The target is a bacterial phosphohistidine phosphatase.

Target sequence: MLRLLLLRHAKSAWPEGVRDRDRPLAPRGERGAAAMGAYMAEQGLIPAHALVSPARRTLETWDIATRDWPVHQPPAFEDAIYEASSDALLRVIRGQSARSPLLLLGHNPGLEGLAALLLKRAHRAKVLPKYPTGALAVIDLPVDDWSQVATGEGNLERFVTPRALGVAKD

Starting minibinder sequence: SRERRERREEREAERIIREVLREAERRGGKESPRALKNEVYRRWFERGLFVNPLRVLRRAARRSRDEELREILKIIIREILD

Predicted starting complex, target first:
């Protein structure tokens, strides 16, 4: 049994003249990242290893979410995650030898697509069409090695949004 | 082949985008970009379509000769990238 944590970066701003890669979090996104990080620590959902997109919004989500975590491993920053398709993300996951739980902190549409691909068909409606910013999916996979991860076999242990944690919209 | 299946699925996915947008236009064009994105995704999900949404939406935007539809598609893409 392997556990995958899929975290979408928190709500981001759209400042004029800024490349997509360099977009920062919005103030609501900062609150969402903090709430989700606290939730993860409180629930014992701290990853043994983390793969994080190098985009500013994913970096800021990681920094804020982990602020009060106990001692943990630094993330691996993976260019392959930035704007990746679900198939590309699956290849990244299948290439891992890390211990469970594994965190992938990335972007839609690849992230929500990956969740839908991994989950048993009955669970897909819980992550599509709505996988909001800052949301966490916890997926249990019935395999012993990341290279063995197959589609359609995952169980959705939980799906948590910043709104469910009390983060109000502005 | 896998390539042929992917191309067929992308064509079906693109057709669904156009259906959703034309139906919304006939209802007066008052639906939010988020609502339009959710309806497109819902229909794709119902059809079992696993496509790259950005590739399909960008292609639909490039192929549209209707400036209003092109702008709506760009806003939907921005909603997805949010």
């Amino acid at each position: 049994m392997l556990r995958l944590l899929l975290l979408r970066h928190a709500k981001s701003a759209w400042p004029e003249g800024v490349r997509d890669r360099d977009r920062p979090l919005a103030p609501r996104g900062e609150r969402g990242a903090a709430a989700m990080g606290a939730y993860m620590a409180e629930q014992g959902l701290i990853p043994a290893h983390a793969l994080v997109s190098p985009a500013r919004r994913t970096l800021e989500t990681w920094d804020i979410a982990t602020r009060d975590w106990p001692v943990h491993q630094p993330p691996a920053f993976e260019d392959a995650i930035y704007e990746a398709s679900s198939d590309a993300l699956l290849r990244v996951i299948r290439g891992q030898s890390a211990r469970s739980p594994l965190l992938l902190l990335g972007h839609n549409p690849g992230l929500e697509g990956l969740a839908a691909l991994l989950l048993k068909r009955a669970h897909r409606a819980k992550v599509l069409p709505k996988y909001p910013t800052g949301a966490l999916a916890v997926i249990d996979l019935p395999v012993d090695d990341w290279s063995q991860v197959a589609t359609g076999e995952g169980n959705l242990e939980r799906f948590v949004t910043p709104r469910a944690l009390g983060v109000a919209k502005d | 082949s896998r390539e042929r299946r992917e191309r067929r699925e992308e064509r079906e996915a693109e057709r669904i985008i156009r259906e959703v947008l034309r139906e919304a236009e006939r209802r007066g064009g008052k639906e939010s970009p988020r609502a339009l994105k959710n309806e497109v995704y819902r229909r794709w999900f119902e059809r079992g379509l696993f496509v790259n949404p950005l590739r399909v939406l960008r292609r639909a935007a490039r192929r549209s000769r209707d400036e209003e539809l092109r702008e709506i598609l760009k806003i939907i893409i921005r909603e997805i990238l949010d």

However plausible, the structures and binding effects described here are computed predictions, not measurements.

## Candidate 1

Does binding get better or worse with valine in place of the binder's Tyr41? Better, by prediction.

In helix 2, tyrosine hydrogen-bonds to the target's Glu112 and rests against Glu112, Leu128 and Pro129. Valine reaches only Pro129, and binder Lys37 loses its hydrogen bond to that proline's backbone. In exchange, binder Asn52 gains a hydrogen bond to the backbone of target Glu83 and contact with Ser85, while binder Arg58 forms a salt bridge with Glu83. The smaller side chain may let the binder settle toward these partners. This becomes the working design.

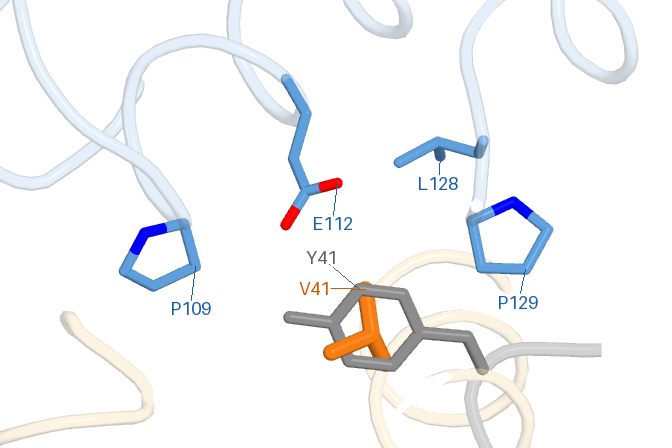
Valine in place of Tyr41 near target Glu112, Leu128 and Pro129, with the old side chain gray, the new one orange and target residues blue. Dashes in these pictures mark polar contacts in a single prediction; some don't hold up in repeat predictions, and the text doesn't count them.

## Candidate 2

How does the candidate with asparagine in place of Pro53 stack up against the working design? Far behind on predicted binding.

Pro53, in helix 3, lies against the target's Pro109. With asparagine, no reliable bound arrangement emerges. A polar side chain probably substitutes poorly for a rigid, nonpolar ring. The edit is dropped.

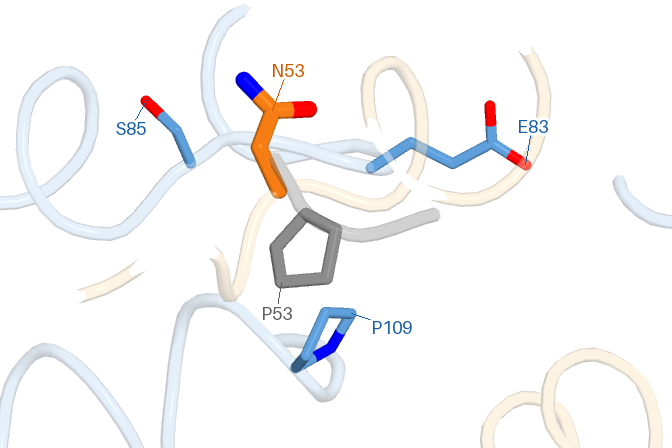
Asparagine in place of Pro53, with target Glu83, Ser85 and Pro109.

## Candidate 3

How does methionine in place of Lys37 alter the interaction? It is predicted to weaken greatly.

Lys37, in helix 2, only grazes the target's Pro129, yet the methionine candidate cannot be placed with confidence. Losing the charge may matter, but so faint a contact does not explain the result. Lysine stays.

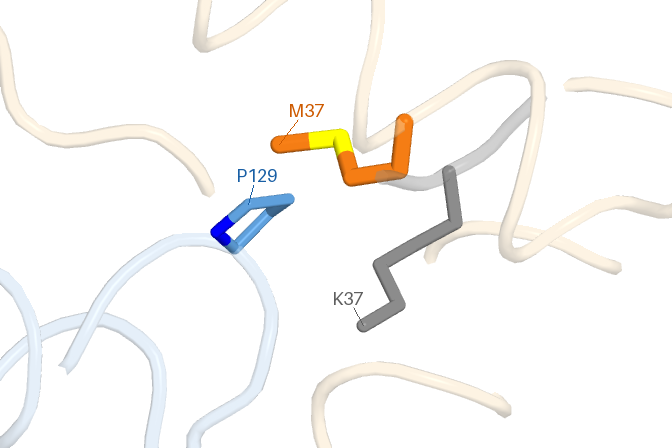
Methionine in place of Lys37, with target Pro129.

## Candidate 4

What is the impact of methionine in place of Asn52 and glutamate in place of Leu81? Negative for predicted binding.

Asn52, in a binder loop, holds the target's Glu83 backbone and Ser85, whereas methionine finds no lasting partner. In helix 4, glutamate keeps leucine's backbone hydrogen bond to target Arg23 but trades packing against target Trp14 for another backbone hydrogen bond. The binder shifts, and its Pro53 leaves target Pro109. Either edit could be responsible, and neither is kept.

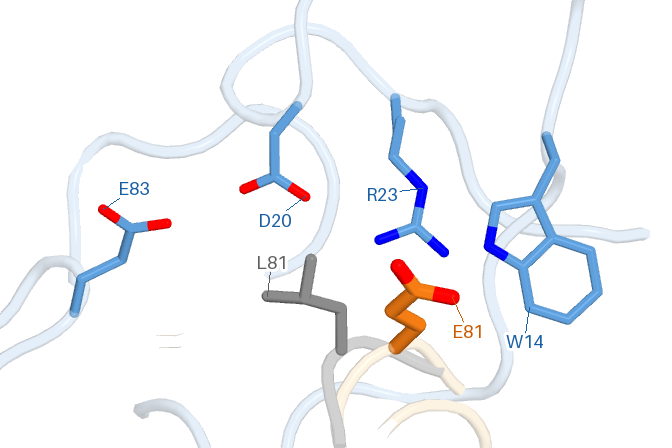
Glutamate in place of Leu81, with target Trp14, Asp20, Arg23 and Glu83.

## Candidate 5

Is binding better or worse with glutamine in place of Phe45? Much worse, the prediction suggests.

From helix 2, Phe45 covers the target's Gly113 and Leu128. Glutamine leaves the binder's placement uncertain, plausibly because a polar amide suits this nonpolar patch poorly. Phenylalanine stays.

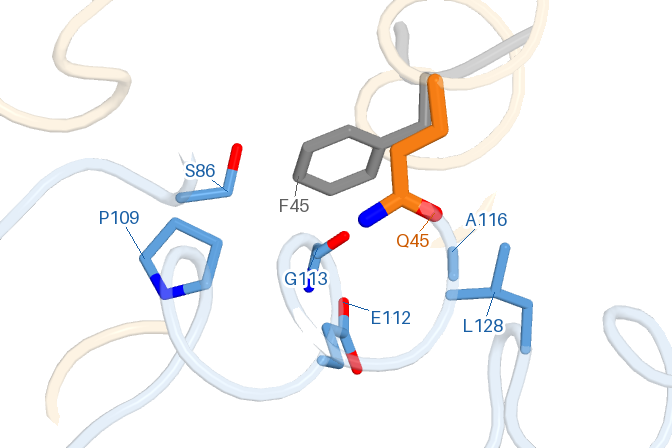
Glutamine in place of Phe45, with target Pro109, Gly113 and Leu128.

## Candidate 6

With glutamate in place of Arg42 and isoleucine in place of Leu81, how does the candidate compare with the working design? Its computed binding comes out ahead.

Position 42, in helix 2, still touches the target's Pro129. Position 81 still lies against target Trp14 and keeps its backbone hydrogen bond to Arg23. Elsewhere, binder Lys37 regains its hydrogen bond to the Pro129 backbone. That may help, though neither edit can be credited alone. Both join the working design.

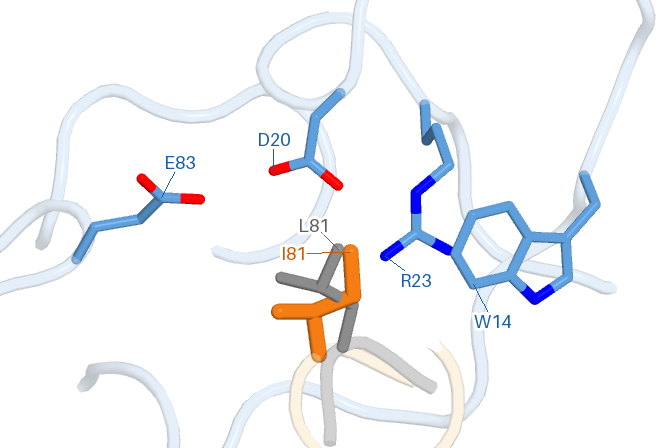
Isoleucine in place of Leu81, with target Trp14, Asp20, Arg23 and Glu83.

## Candidate 7

What happens to the interaction with alanine in place of Phe45 and serine in place of Asn52? The modelled interaction is greatly diminished.

Phe45 now spans the target's Pro109, Gly113 and Leu128, while alanine reaches only Gly113. Serine merely brushes target Glu83, losing asparagine's hydrogen bond there and its contact with Ser85. The binder shifts, and its Lys37 and Asn38 lose their hold on target Pro129. Both replacements may be too short, and both are discarded.

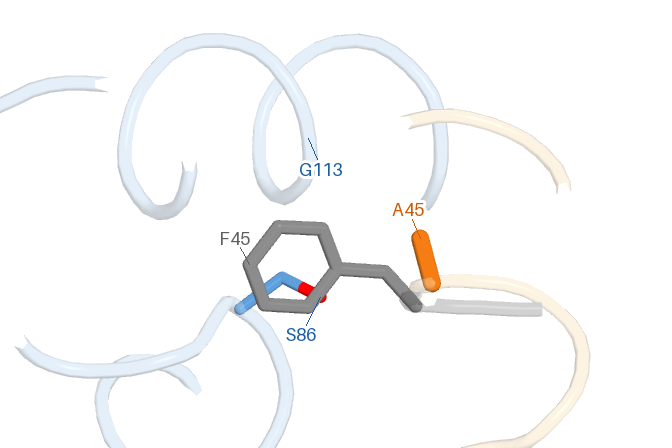
Alanine in place of Phe45, with target Ser86 and Gly113 and the old binder overlaid on the new pose.

## Candidate 8

How would you describe the impact of methionine in place of Arg78 and glutamine in place of Asp82? Strongly negative for expected binding.

Methionine, in helix 4, preserves arginine's contact with the target's Trp14. At the binder's end, Asp82 forms a salt bridge with target Lys11 and a hydrogen bond to Trp14, whereas glutamine offers only a backbone hydrogen bond to target Arg23. The lost charge pairing is a likely cause, although the edits are not separated. Neither is kept.

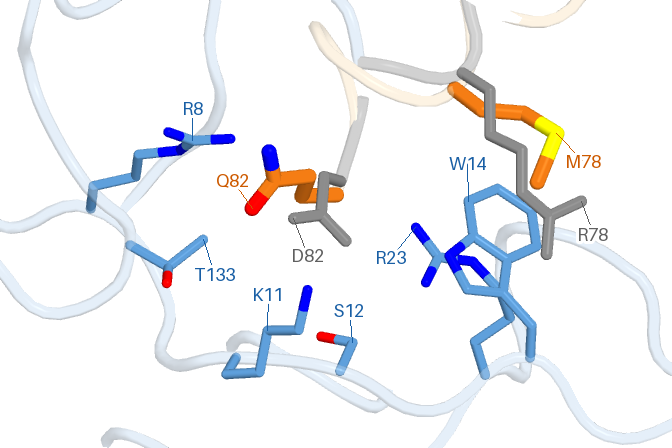
Methionine in place of Arg78 and glutamine in place of Asp82, with target Lys11, Trp14 and Arg23.

## Candidate 9

Does binding improve or worsen with leucine in place of Phe45 and methionine in place of Leu54? It is predicted to worsen sharply.

Phe45 covers its nonpolar patch, and Leu54, in helix 3, meets the target's Glu83 and Pro109. The edited binder has no dependable placement. Both replacements are hydrophobic, so shape probably matters at one or both positions. The working design stands.

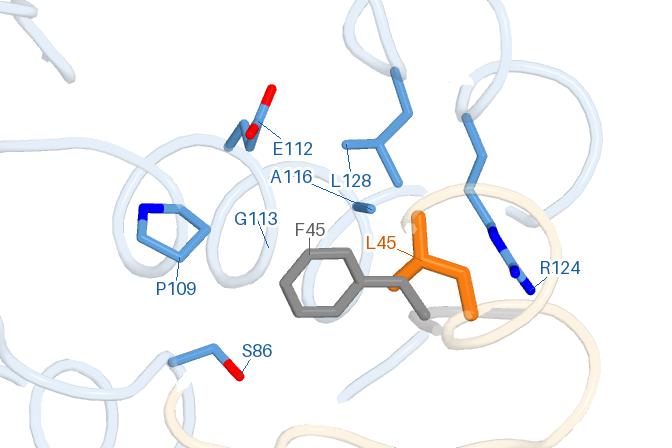
Leucine in place of Phe45, overlaid on the earlier design's pose, with target Pro109, Gly113 and Leu128.

## Candidate 10

Where does tyrosine in place of Asn38 leave the candidate relative to the working design? Behind it on modelled binding.

Asn38, in helix 2, touches the target's Pro129, and tyrosine reaches Lys130 as well. However, binder Lys37 loses its hydrogen bond, and binder Phe50 and Asn52 part from target Asp87 and Ser85, respectively. The bulky ring seems to cost more elsewhere than it adds locally. Asparagine stays.

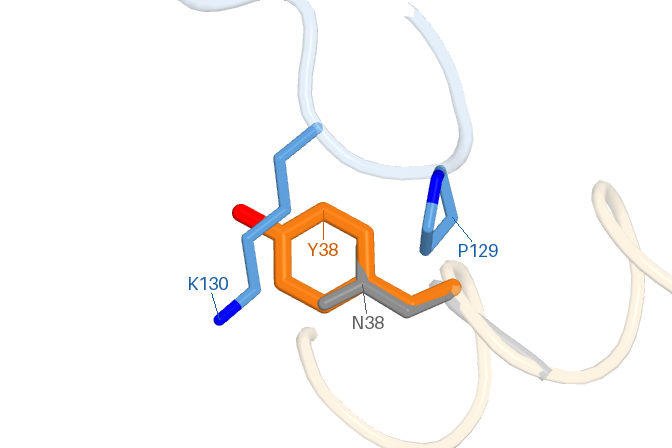
Tyrosine in place of Asn38, with target Pro129 and Lys130.

## Candidate 11

How do valine in place of Phe45 and glutamine in place of Glu79 alter the interaction? It is computed to be far weaker.

Valine retains the target's Leu128 but loses Pro109 and Gly113. Position 79, in helix 4, only skims target Arg8 with either side chain. The contacts point toward the missing ring, though this pair cannot establish that. Both edits are dropped.

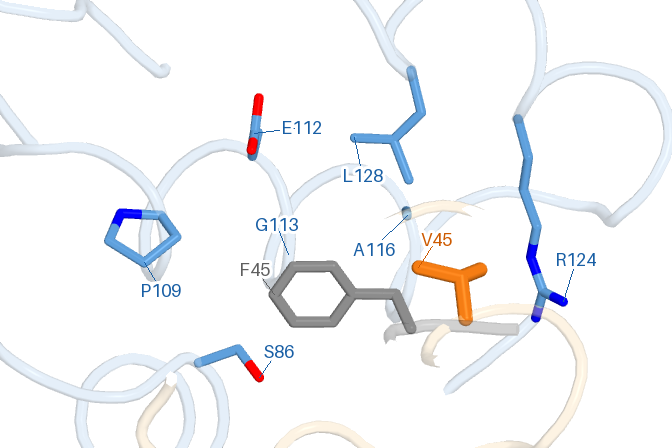
Valine in place of Phe45, with target Pro109, Gly113, Arg124 and Leu128.

## Candidate 12

What impact does isoleucine in place of Phe50 have on binding? A positive one, by prediction.

Either side chain at this loop position rests against the target's Asp87. The smaller, branched one may fit more comfortably, but the contacts do not explain the gain. The edit joins the working design.

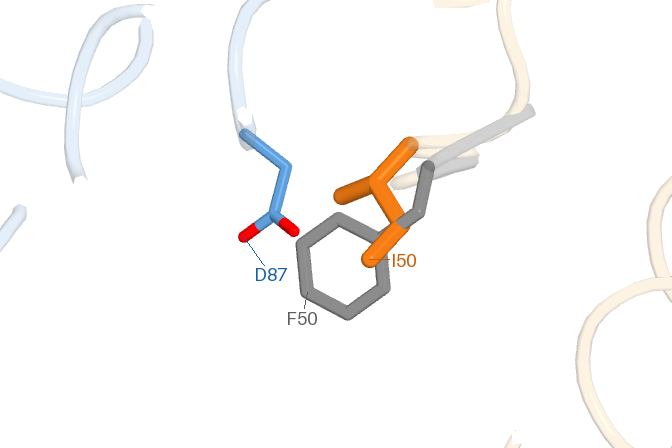
Isoleucine in place of Phe50, with target Asp87.

## Candidate 13

Is binding better or worse with histidine in place of Arg34 and glutamate in place of Ile80? It is expected to be far worse.

Arg34, in helix 2, sits near the target's like-charged Lys169, and Ile80, in helix 4, lies against target Pro109. The candidate yields no trustworthy bound structure. Putting a charge against proline's nonpolar ring may outweigh any relief of repulsion, but either edit could contribute. Neither is kept.

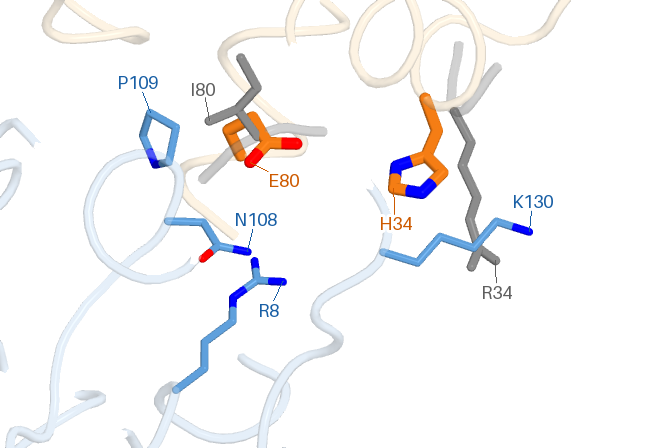
Histidine in place of Arg34 and glutamate in place of Ile80, overlaid on the earlier design's pose, with target Arg8, Asn108, Pro109 and Lys130.

## Candidate 14

How does valine in place of Phe45, alone, stack up against the working design? Far behind on predicted binding.

Valine again keeps only the target's Leu128, giving up Pro109 and Gly113, and binder Asn52 loses contact with target Ser85. This edit is therefore enough for a large setback, probably because valine cannot span the patch. Phenylalanine stays.

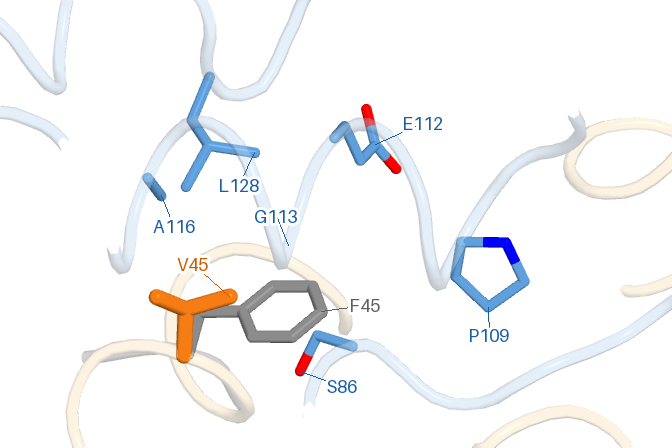
Valine in place of Phe45, with target Pro109, Gly113 and Leu128.

## Candidate 15

How does methionine in place of Glu9 alter the interaction? The predicted interaction is diminished.

Neither side chain at this helix 1 position makes lasting contact with the target. Binder Asn52 loses contact with target Ser85, but how the edit causes this is unclear. It is dropped.

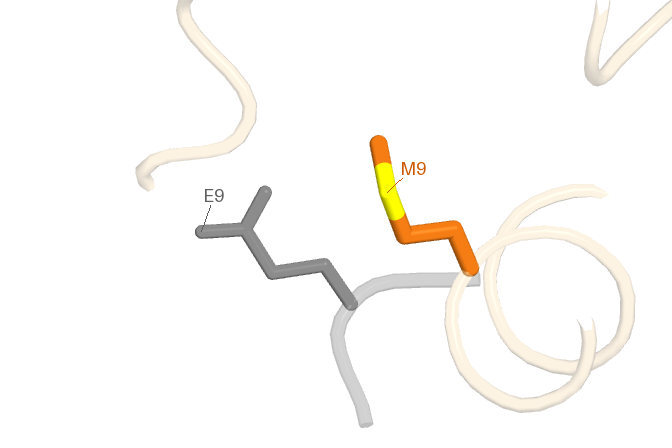
Methionine in place of Glu9, with the old binder overlaid on the new pose and no target residue near enough to draw.

## The resulting design

Candidate 12 is the best overall, with predicted binding far better than the starting design's. It carries valine in place of Tyr41, glutamate in place of Arg42, isoleucine in place of Phe50 and isoleucine in place of Leu81.

Final sequence: SRERRERREEREAERIIREVLREAERRGGKESPRALKNEVVERWFERGLIVNPLRVLRRAARRSRDEELREILKIIIREIID

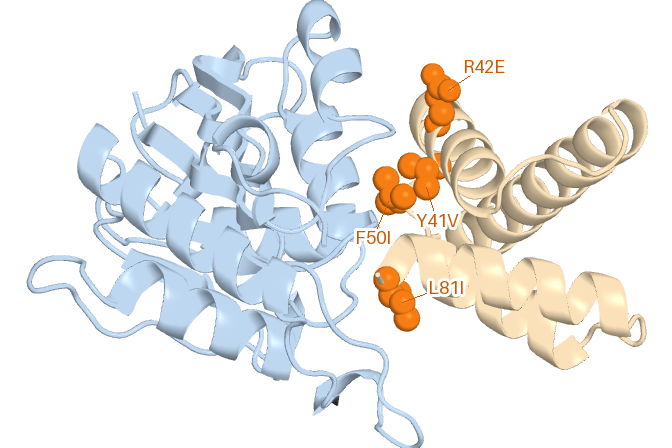
The whole final complex, with the target pale blue, the binder pale orange and side chains that differ from the start as orange spheres.

## What this target wants

The predictions favor well-fitted nonpolar cover over the target's Pro109, Gly113 and Leu128. That means an aromatic ring at binder position 45, with the binder's Pro53, Leu54 and Ile80 also gathered around Pro109. At binder positions 41 and 50, they prefer smaller, branched side chains to aromatic ones. Binder Ile81 against target Trp14 and binder Glu42 against target Pro129 are favored as a pair.

The favored polar links run from binder Asp82 to target Lys11 and Trp14, from binder Asn52 and Arg58 to target Glu83, and from binder Lys37 to the target's Pro129 backbone.

On the binder, the predictions argue against a small or polar residue at 45, asparagine at 53, tyrosine at 38, and methionine at 37 or 9. Less certainly, since these edits come paired with others, they discourage replacing Asn52, neutralizing Asp82, or putting a negative charge at 80 or 81.